Biochemist: The starting design is a 92-residue minibinder against a helix-turn-helix transcriptional regulator from Bacteroidales.

The target is: MIFTDKSLATPDVVRILGERFRDYRMRLRLTRKEVSVAASIGMTTLYKFETGNMTDISFRTLFRLLRVIGLGENWKQLLPELPESPESPYLYDDNDKKMQRVRHSKK

The binder is: MSLEEMRAALVEHIERLRQFFKGDKEFGDIAFSIVTDAVPDISEDLAKEMAQAAVDEDYARFLELLGQLSEQEQRKIYEEFEDFVESYEAEQ

Backbone model:
């Protein structure tokens, strides 16, 4: 099942992230210039992101900004690694044969 | 730079920055954002009046309002306006 239309549209998410980013930056006492230099983005881009004047942001730019405010590990929560499937060493069928499947996919 | 030299240069920066904005609302929004970012503890009312003075091109009023802030706060506002002017001009 593909999940659609249960969350905010992309521009709304970007706006909220920008507003939150400004809050973090200001609490850390960082200027827009300092963040712009550290993240290698333009001050105009940062301004538009922080003030909701941007409908999209590249993942590269967002990741750079998160790293500047000390949240560079947060990507792990966006798409967490799934646990491995439980191992099923026996795929027993019937009275004829005992089929054993032991498989650990590694990646 | 003396405070009086900084205040004159600030007006020049505001004039230059305005050229990149065609609407009063858009320019007022960035002016307000600059002031509140430069001086996080500024009164919201004072920041709004300063942004409106910039929109109105009433620089005498802008400088009068600016004078209610400490010299350090005035210099931070100047630096932020300068940074934005430089950024917009570099993106041409």

How does it sit?

Structural biologist: Every structure and outcome here is a computed prediction, with nothing measured in an assay. On binder helix 2, I30, S33, T36 and D37 meet target R22, R25, R32 and Y47. On binder helix 5, E80, D83, F84, Y88 and E91 cover target R32, K33, M43, T44 and Y47. Binder P40, in a loop, rests on target M26.

Biochemist: Binder A38, in helix 2, has no steady contact. Hypothetically, would A38R make binding worse or better?

Structural biologist: Far better, by prediction, so this becomes the parent, the design that further edits build on. R38 only grazes target T31, and binder S33 stops leaning on target Y47. The contacts don't explain so large a gain.

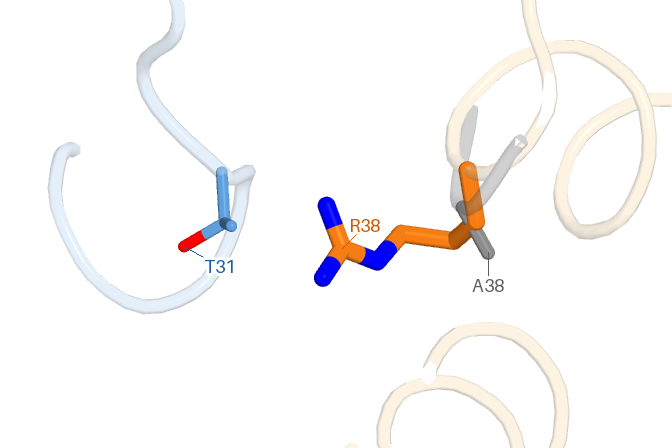
A38R beside target T31, with the old side chain gray, the new one orange and target residues blue. In every panel, a dashed line is a polar contact in that particular model; a bond that most other predictions lack is treated as absent in the text.

Biochemist: Binder S33 hydrogen-bonds to target R32 and has a backbone hydrogen bond with target R22. Might S33P bind more poorly?

Structural biologist: Yes, far poorer binding is expected, and no reliable pose emerges. Proline removes the hydroxyl and may distort helix 2.

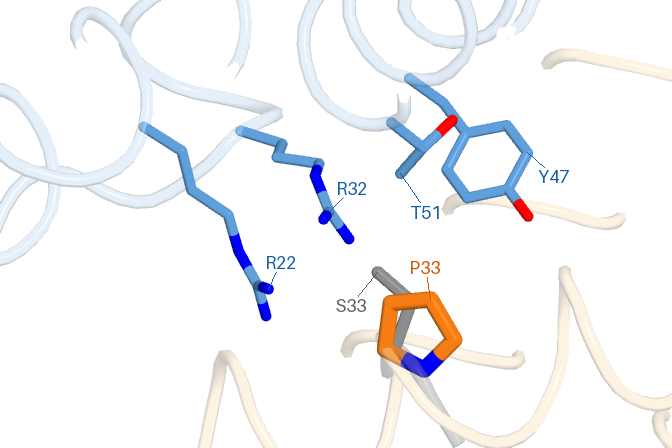
S33P laid onto the parent's pose, with target R22, R32, Y47 and T51.

Biochemist: True or false: S33F, replacing that same hydrogen-bonding serine, would boost affinity.

Structural biologist: False; predicted affinity falls sharply. The binder can't be placed with confidence, but the ring may be too bulky here.

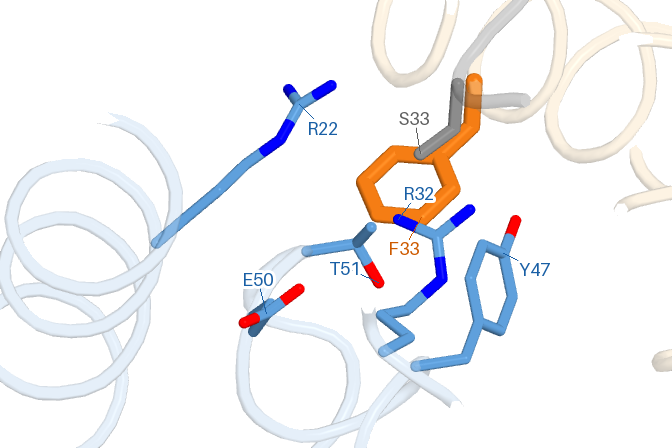
S33F with target R22, R32, Y47, E50 and T51.

Biochemist: Binder I34, in helix 2, just brushes target R32. Would I34D make binding worse or better?

Structural biologist: Far worse, as modelled. D34 gains a salt bridge to target R32 and a hydrogen bond to target Y47, but binder I30 loses its backbone bond to Y47, and packing against target M26 and M43 thins. The new charge probably rearranges the interface at a net cost.

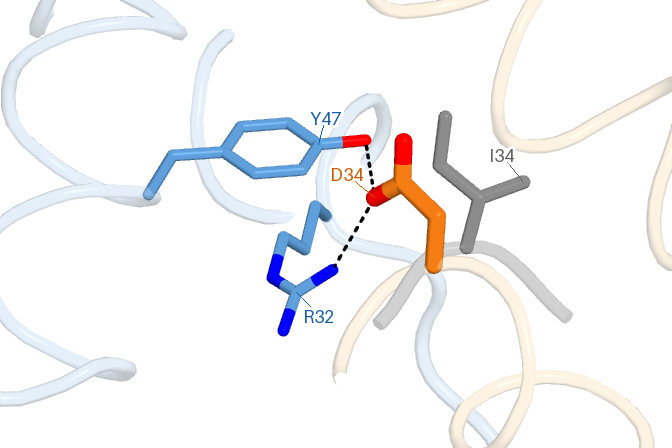
I34D with target R32 and Y47.

Biochemist: Binder F84, in helix 5, lies against target R32, M43 and Y47. Might F84I bind more poorly?

Structural biologist: Yes, poorer binding is expected. I84 keeps target M43 and Y47 and adds T44, but leaves R32, which also loses a salt bridge with binder D37. The phenyl ring may help hold that arginine in place.

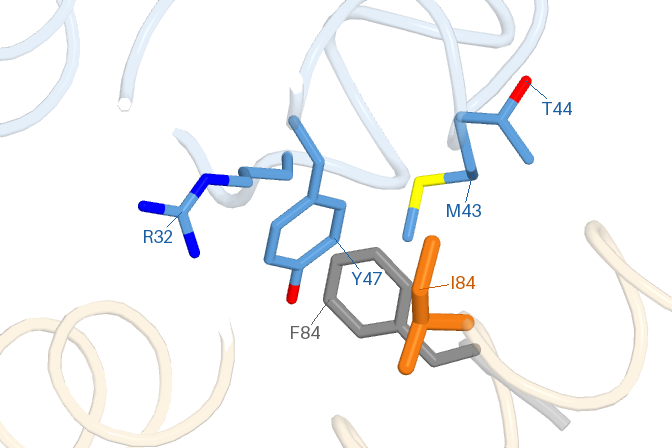
F84I with target R32, M43, T44 and Y47.

Biochemist: In the parent, binder D37 forms salt bridges with target R22, R25 and R32, close to the like charge of target E50. True or false: D37E would boost affinity.

Structural biologist: False; computed affinity drops steeply. E37 keeps the bridges and avoids target E50, but binder S33 and T36 lose their hydrogen bonds to target R22. The longer side chain probably nudges helix 2 out of position.

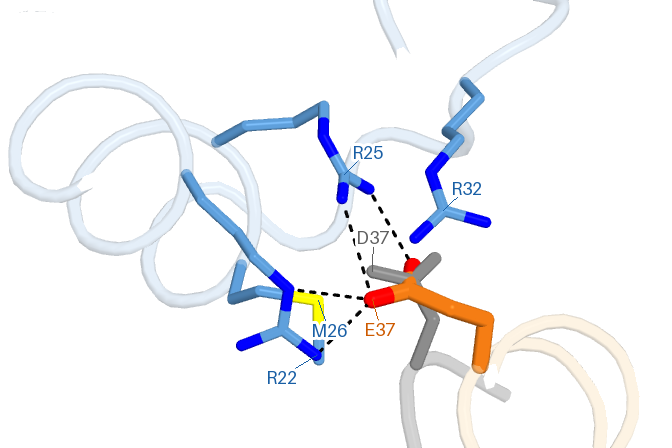
D37E with target R22, R25, M26 and R32.

Biochemist: Back to binder F84, against target R32, M43 and Y47. Would F84W be worse or better?

Structural biologist: Far worse, in the prediction. Like isoleucine, tryptophan trades target R32 for T44, and binder I30 loses its backbone bond to target Y47. Phenylalanine's particular shape seems to matter.

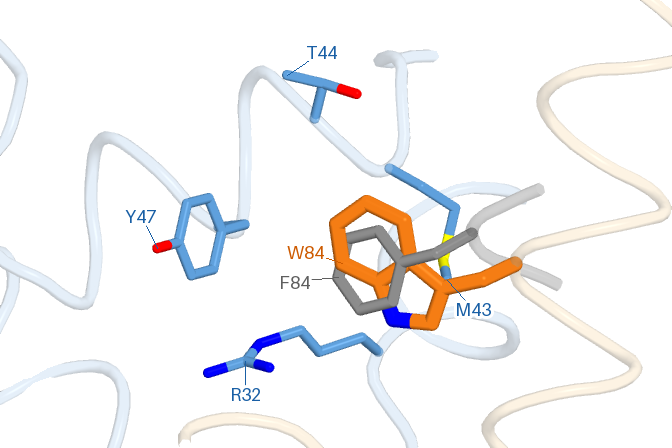
F84W with target R32, M43, T44 and Y47.

Biochemist: Binder D83, in helix 5, rests on target K33 and M43. Might D83I bind more poorly?

Structural biologist: Yes, weaker binding is predicted. I83 touches the same residues, but binder D37 and E80 lose their salt bridges to target R32. An acid probably suits this positively charged neighborhood better.

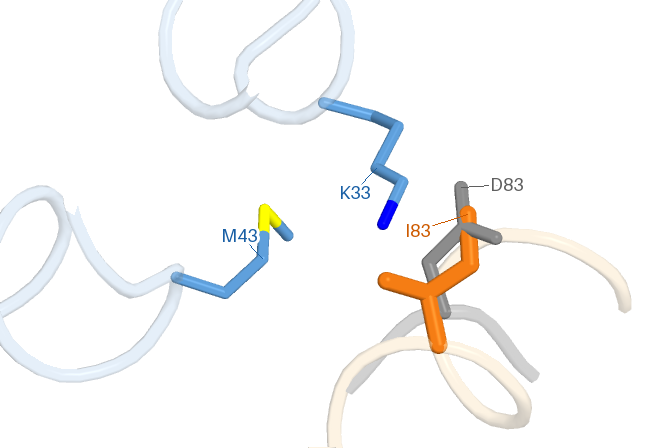
D83I with target K33 and M43.

Biochemist: True or false: S33W, replacing the binder serine bonded to target R22 and R32, would raise affinity.

Structural biologist: False; modelled affinity goes far down, with no trustworthy pose. As with phenylalanine, crowding is a plausible cause.

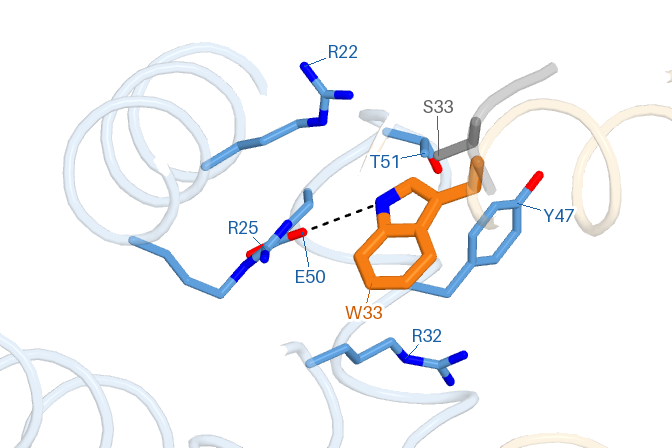
S33W with target R22, R25, R32, Y47, E50 and T51.

Biochemist: Binder I30, in helix 2, sits against target Y47 and makes a backbone hydrogen bond to it. Hypothetically, is I30L worse or better?

Structural biologist: Better, by prediction, and it joins A38R in the parent. L30 makes the same contacts, so they don't explain the gain. Leucine may fit the ring more comfortably or favor the helix.

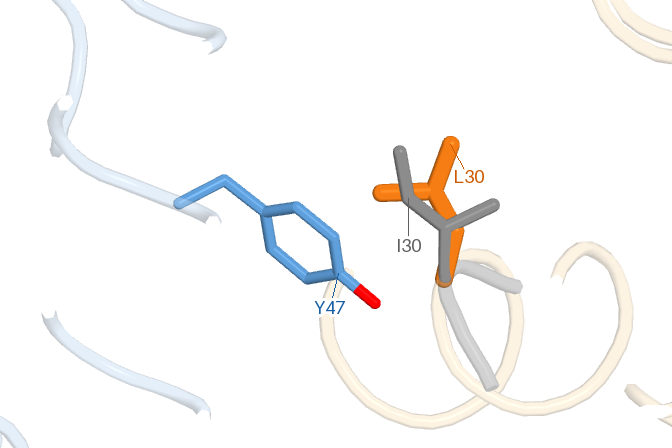
I30L with target Y47.

Biochemist: Binder S87, in helix 5, lightly touches target M43 and T44. Might S87A bind more poorly?

Structural biologist: No; it is expected to bind better, and the edit is carried forward too. A87 touches both just as lightly, so the benefit may come from alanine's preference for helices.

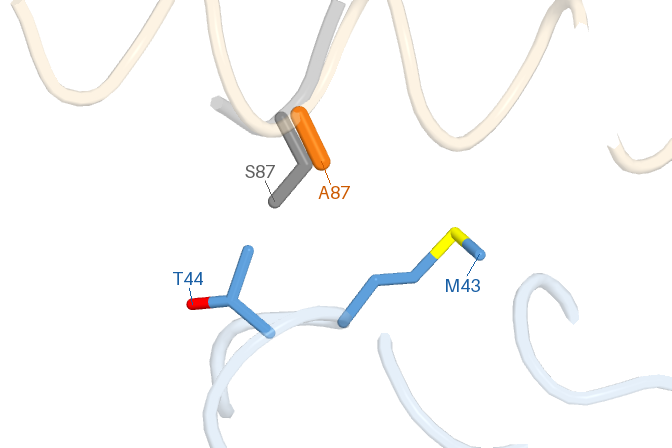
S87A with target M43 and T44.

Biochemist: Binder S33 now leans on target Y47 as well as bonding to target R22 and R32. True or false: S33D would boost affinity.

Structural biologist: False; predicted affinity goes down. D33 forms salt bridges with both arginines and stays against Y47, but binder D37 no longer nestles against target R32. Taken with the other replacements, this suggests a site suited to a small, neutral hydroxyl.

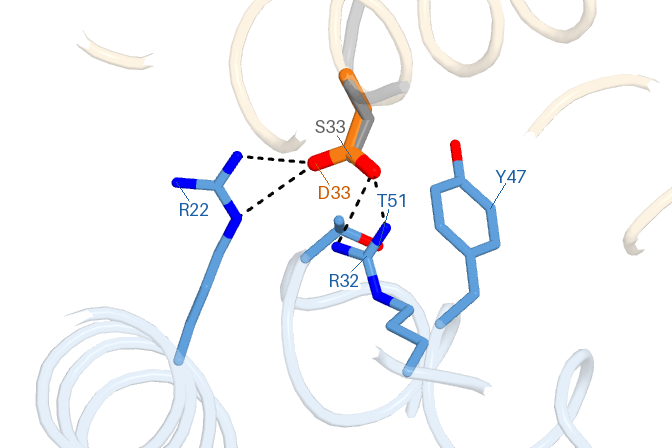
S33D with target R22, R32, Y47 and T51.

Biochemist: Binder D37 still pairs with target R22, R25 and R32, and also touches target M26. Would D37K make binding worse or better?

Structural biologist: Far worse, as computed, and the pose is uncertain. The arginines probably repel lysine's positive charge.

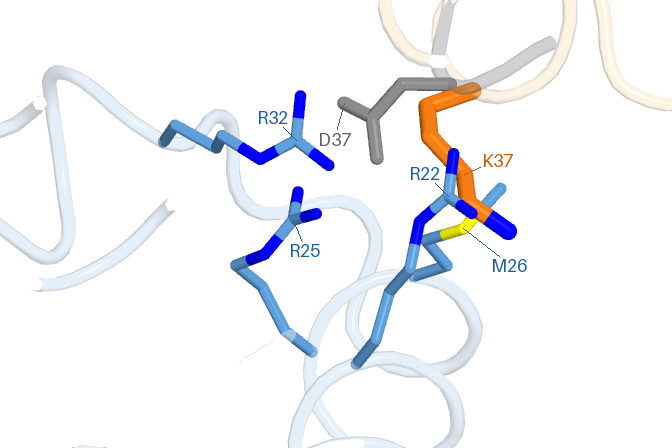
D37K laid onto the parent's pose, with target R22, R25, M26 and R32.

Biochemist: Might D37T, in that same arginine cluster, bind more poorly?

Structural biologist: Yes, much poorer binding is expected. T37 hydrogen-bonds to target R25 and touches target R32, but the salt bridges are gone. The position seems to need both aspartate's charge and its length.

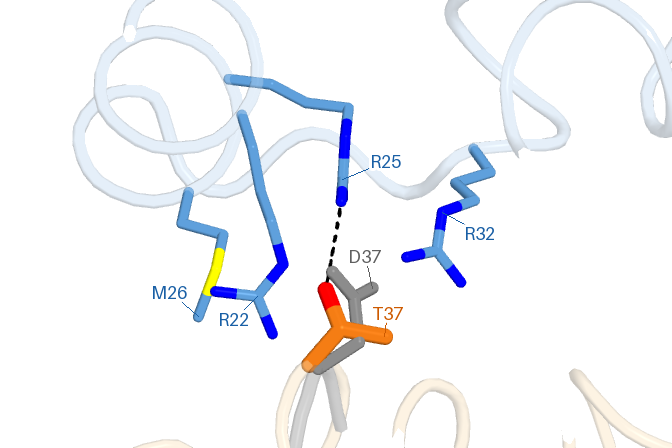
D37T with target R22, R25, M26 and R32.

Biochemist: Binder R38 only skims target T31. True or false: R38G would boost affinity.

Structural biologist: False; modelled affinity declines. G38 has no steady contact, and binder D37 loses its packing against target R32. Glycine may loosen the helix, though that leaves arginine's advantage over alanine unexplained.

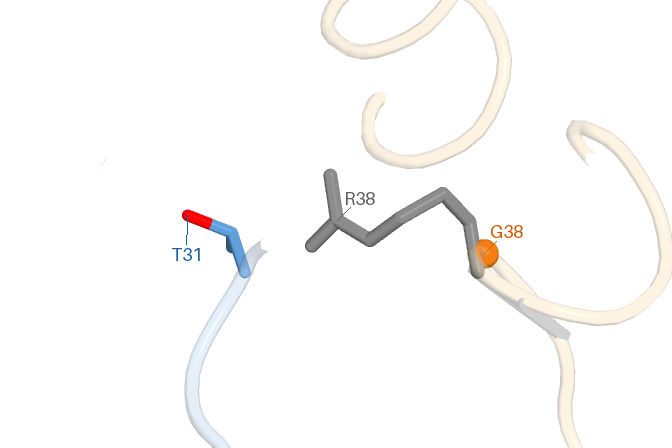
R38G with target T31.

Biochemist: Binder D29, in helix 2, hardly reaches target Y47. Would D29F be worse or better?

Structural biologist: Worse, by prediction. F29 settles against target T51, and the contacts give no clear reason for the decline.

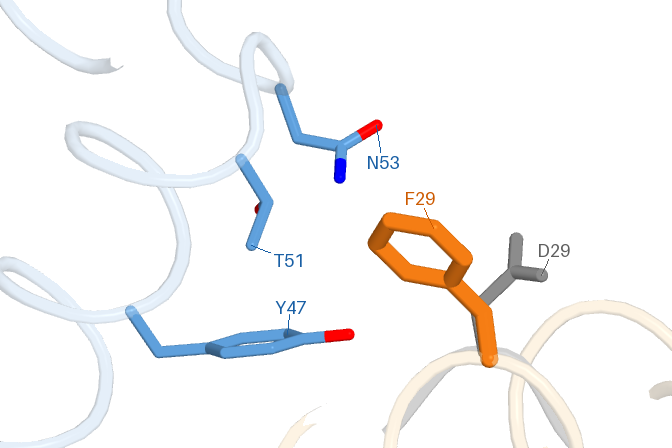
D29F with target Y47, T51 and N53.

Biochemist: Which design comes out best?

Structural biologist: The one carrying I30L, A38R and S87A. It is predicted to bind far better than the start, with a confidently modelled interface.

Its sequence is: MSLEEMRAALVEHIERLRQFFKGDKEFGDLAFSIVTDRVPDISEDLAKEMAQAAVDEDYARFLELLGQLSEQEQRKIYEEFEDFVEAYEAEQ

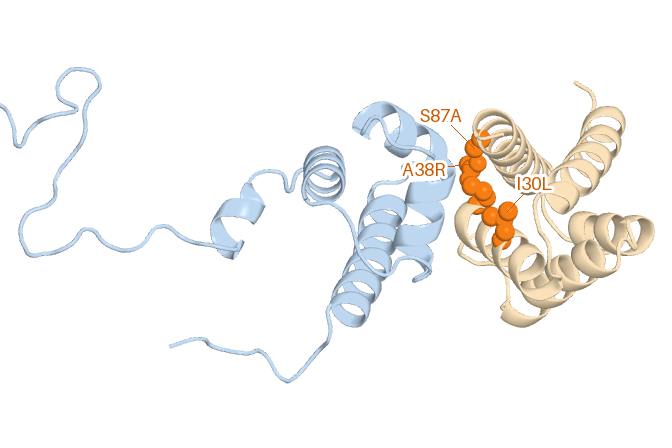
The final complex, with the target pale blue, the binder pale orange and the side chains of I30L, A38R and S87A as orange spheres.

Biochemist: So what does this target want from a binder?

Structural biologist: The predictions favor a precise polar fit to target R22, R25 and R32. Aspartate at binder position 37 reaches all three, supported by the small hydroxyl of binder S33. Beside that, they favor leucine at binder 30 against target Y47, phenylalanine at 84 across target R32, M43 and Y47, and aspartate at 83 by target K33. At the binder's margins, they prefer arginine at 38 and alanine at 87. Binder T36, P40, E80, Y88 and E91 also make contacts, though no trial varies them.

They disfavor bulk, proline or an acid at binder 33, a longer, neutral or positive side chain at 37, and isoleucine or tryptophan at 84, along with D29F, I34D, R38G and D83I. Extra acids facing the target's arginines deserve particular caution: at binder 33 and 34 they form new salt bridges, yet predicted binding falls.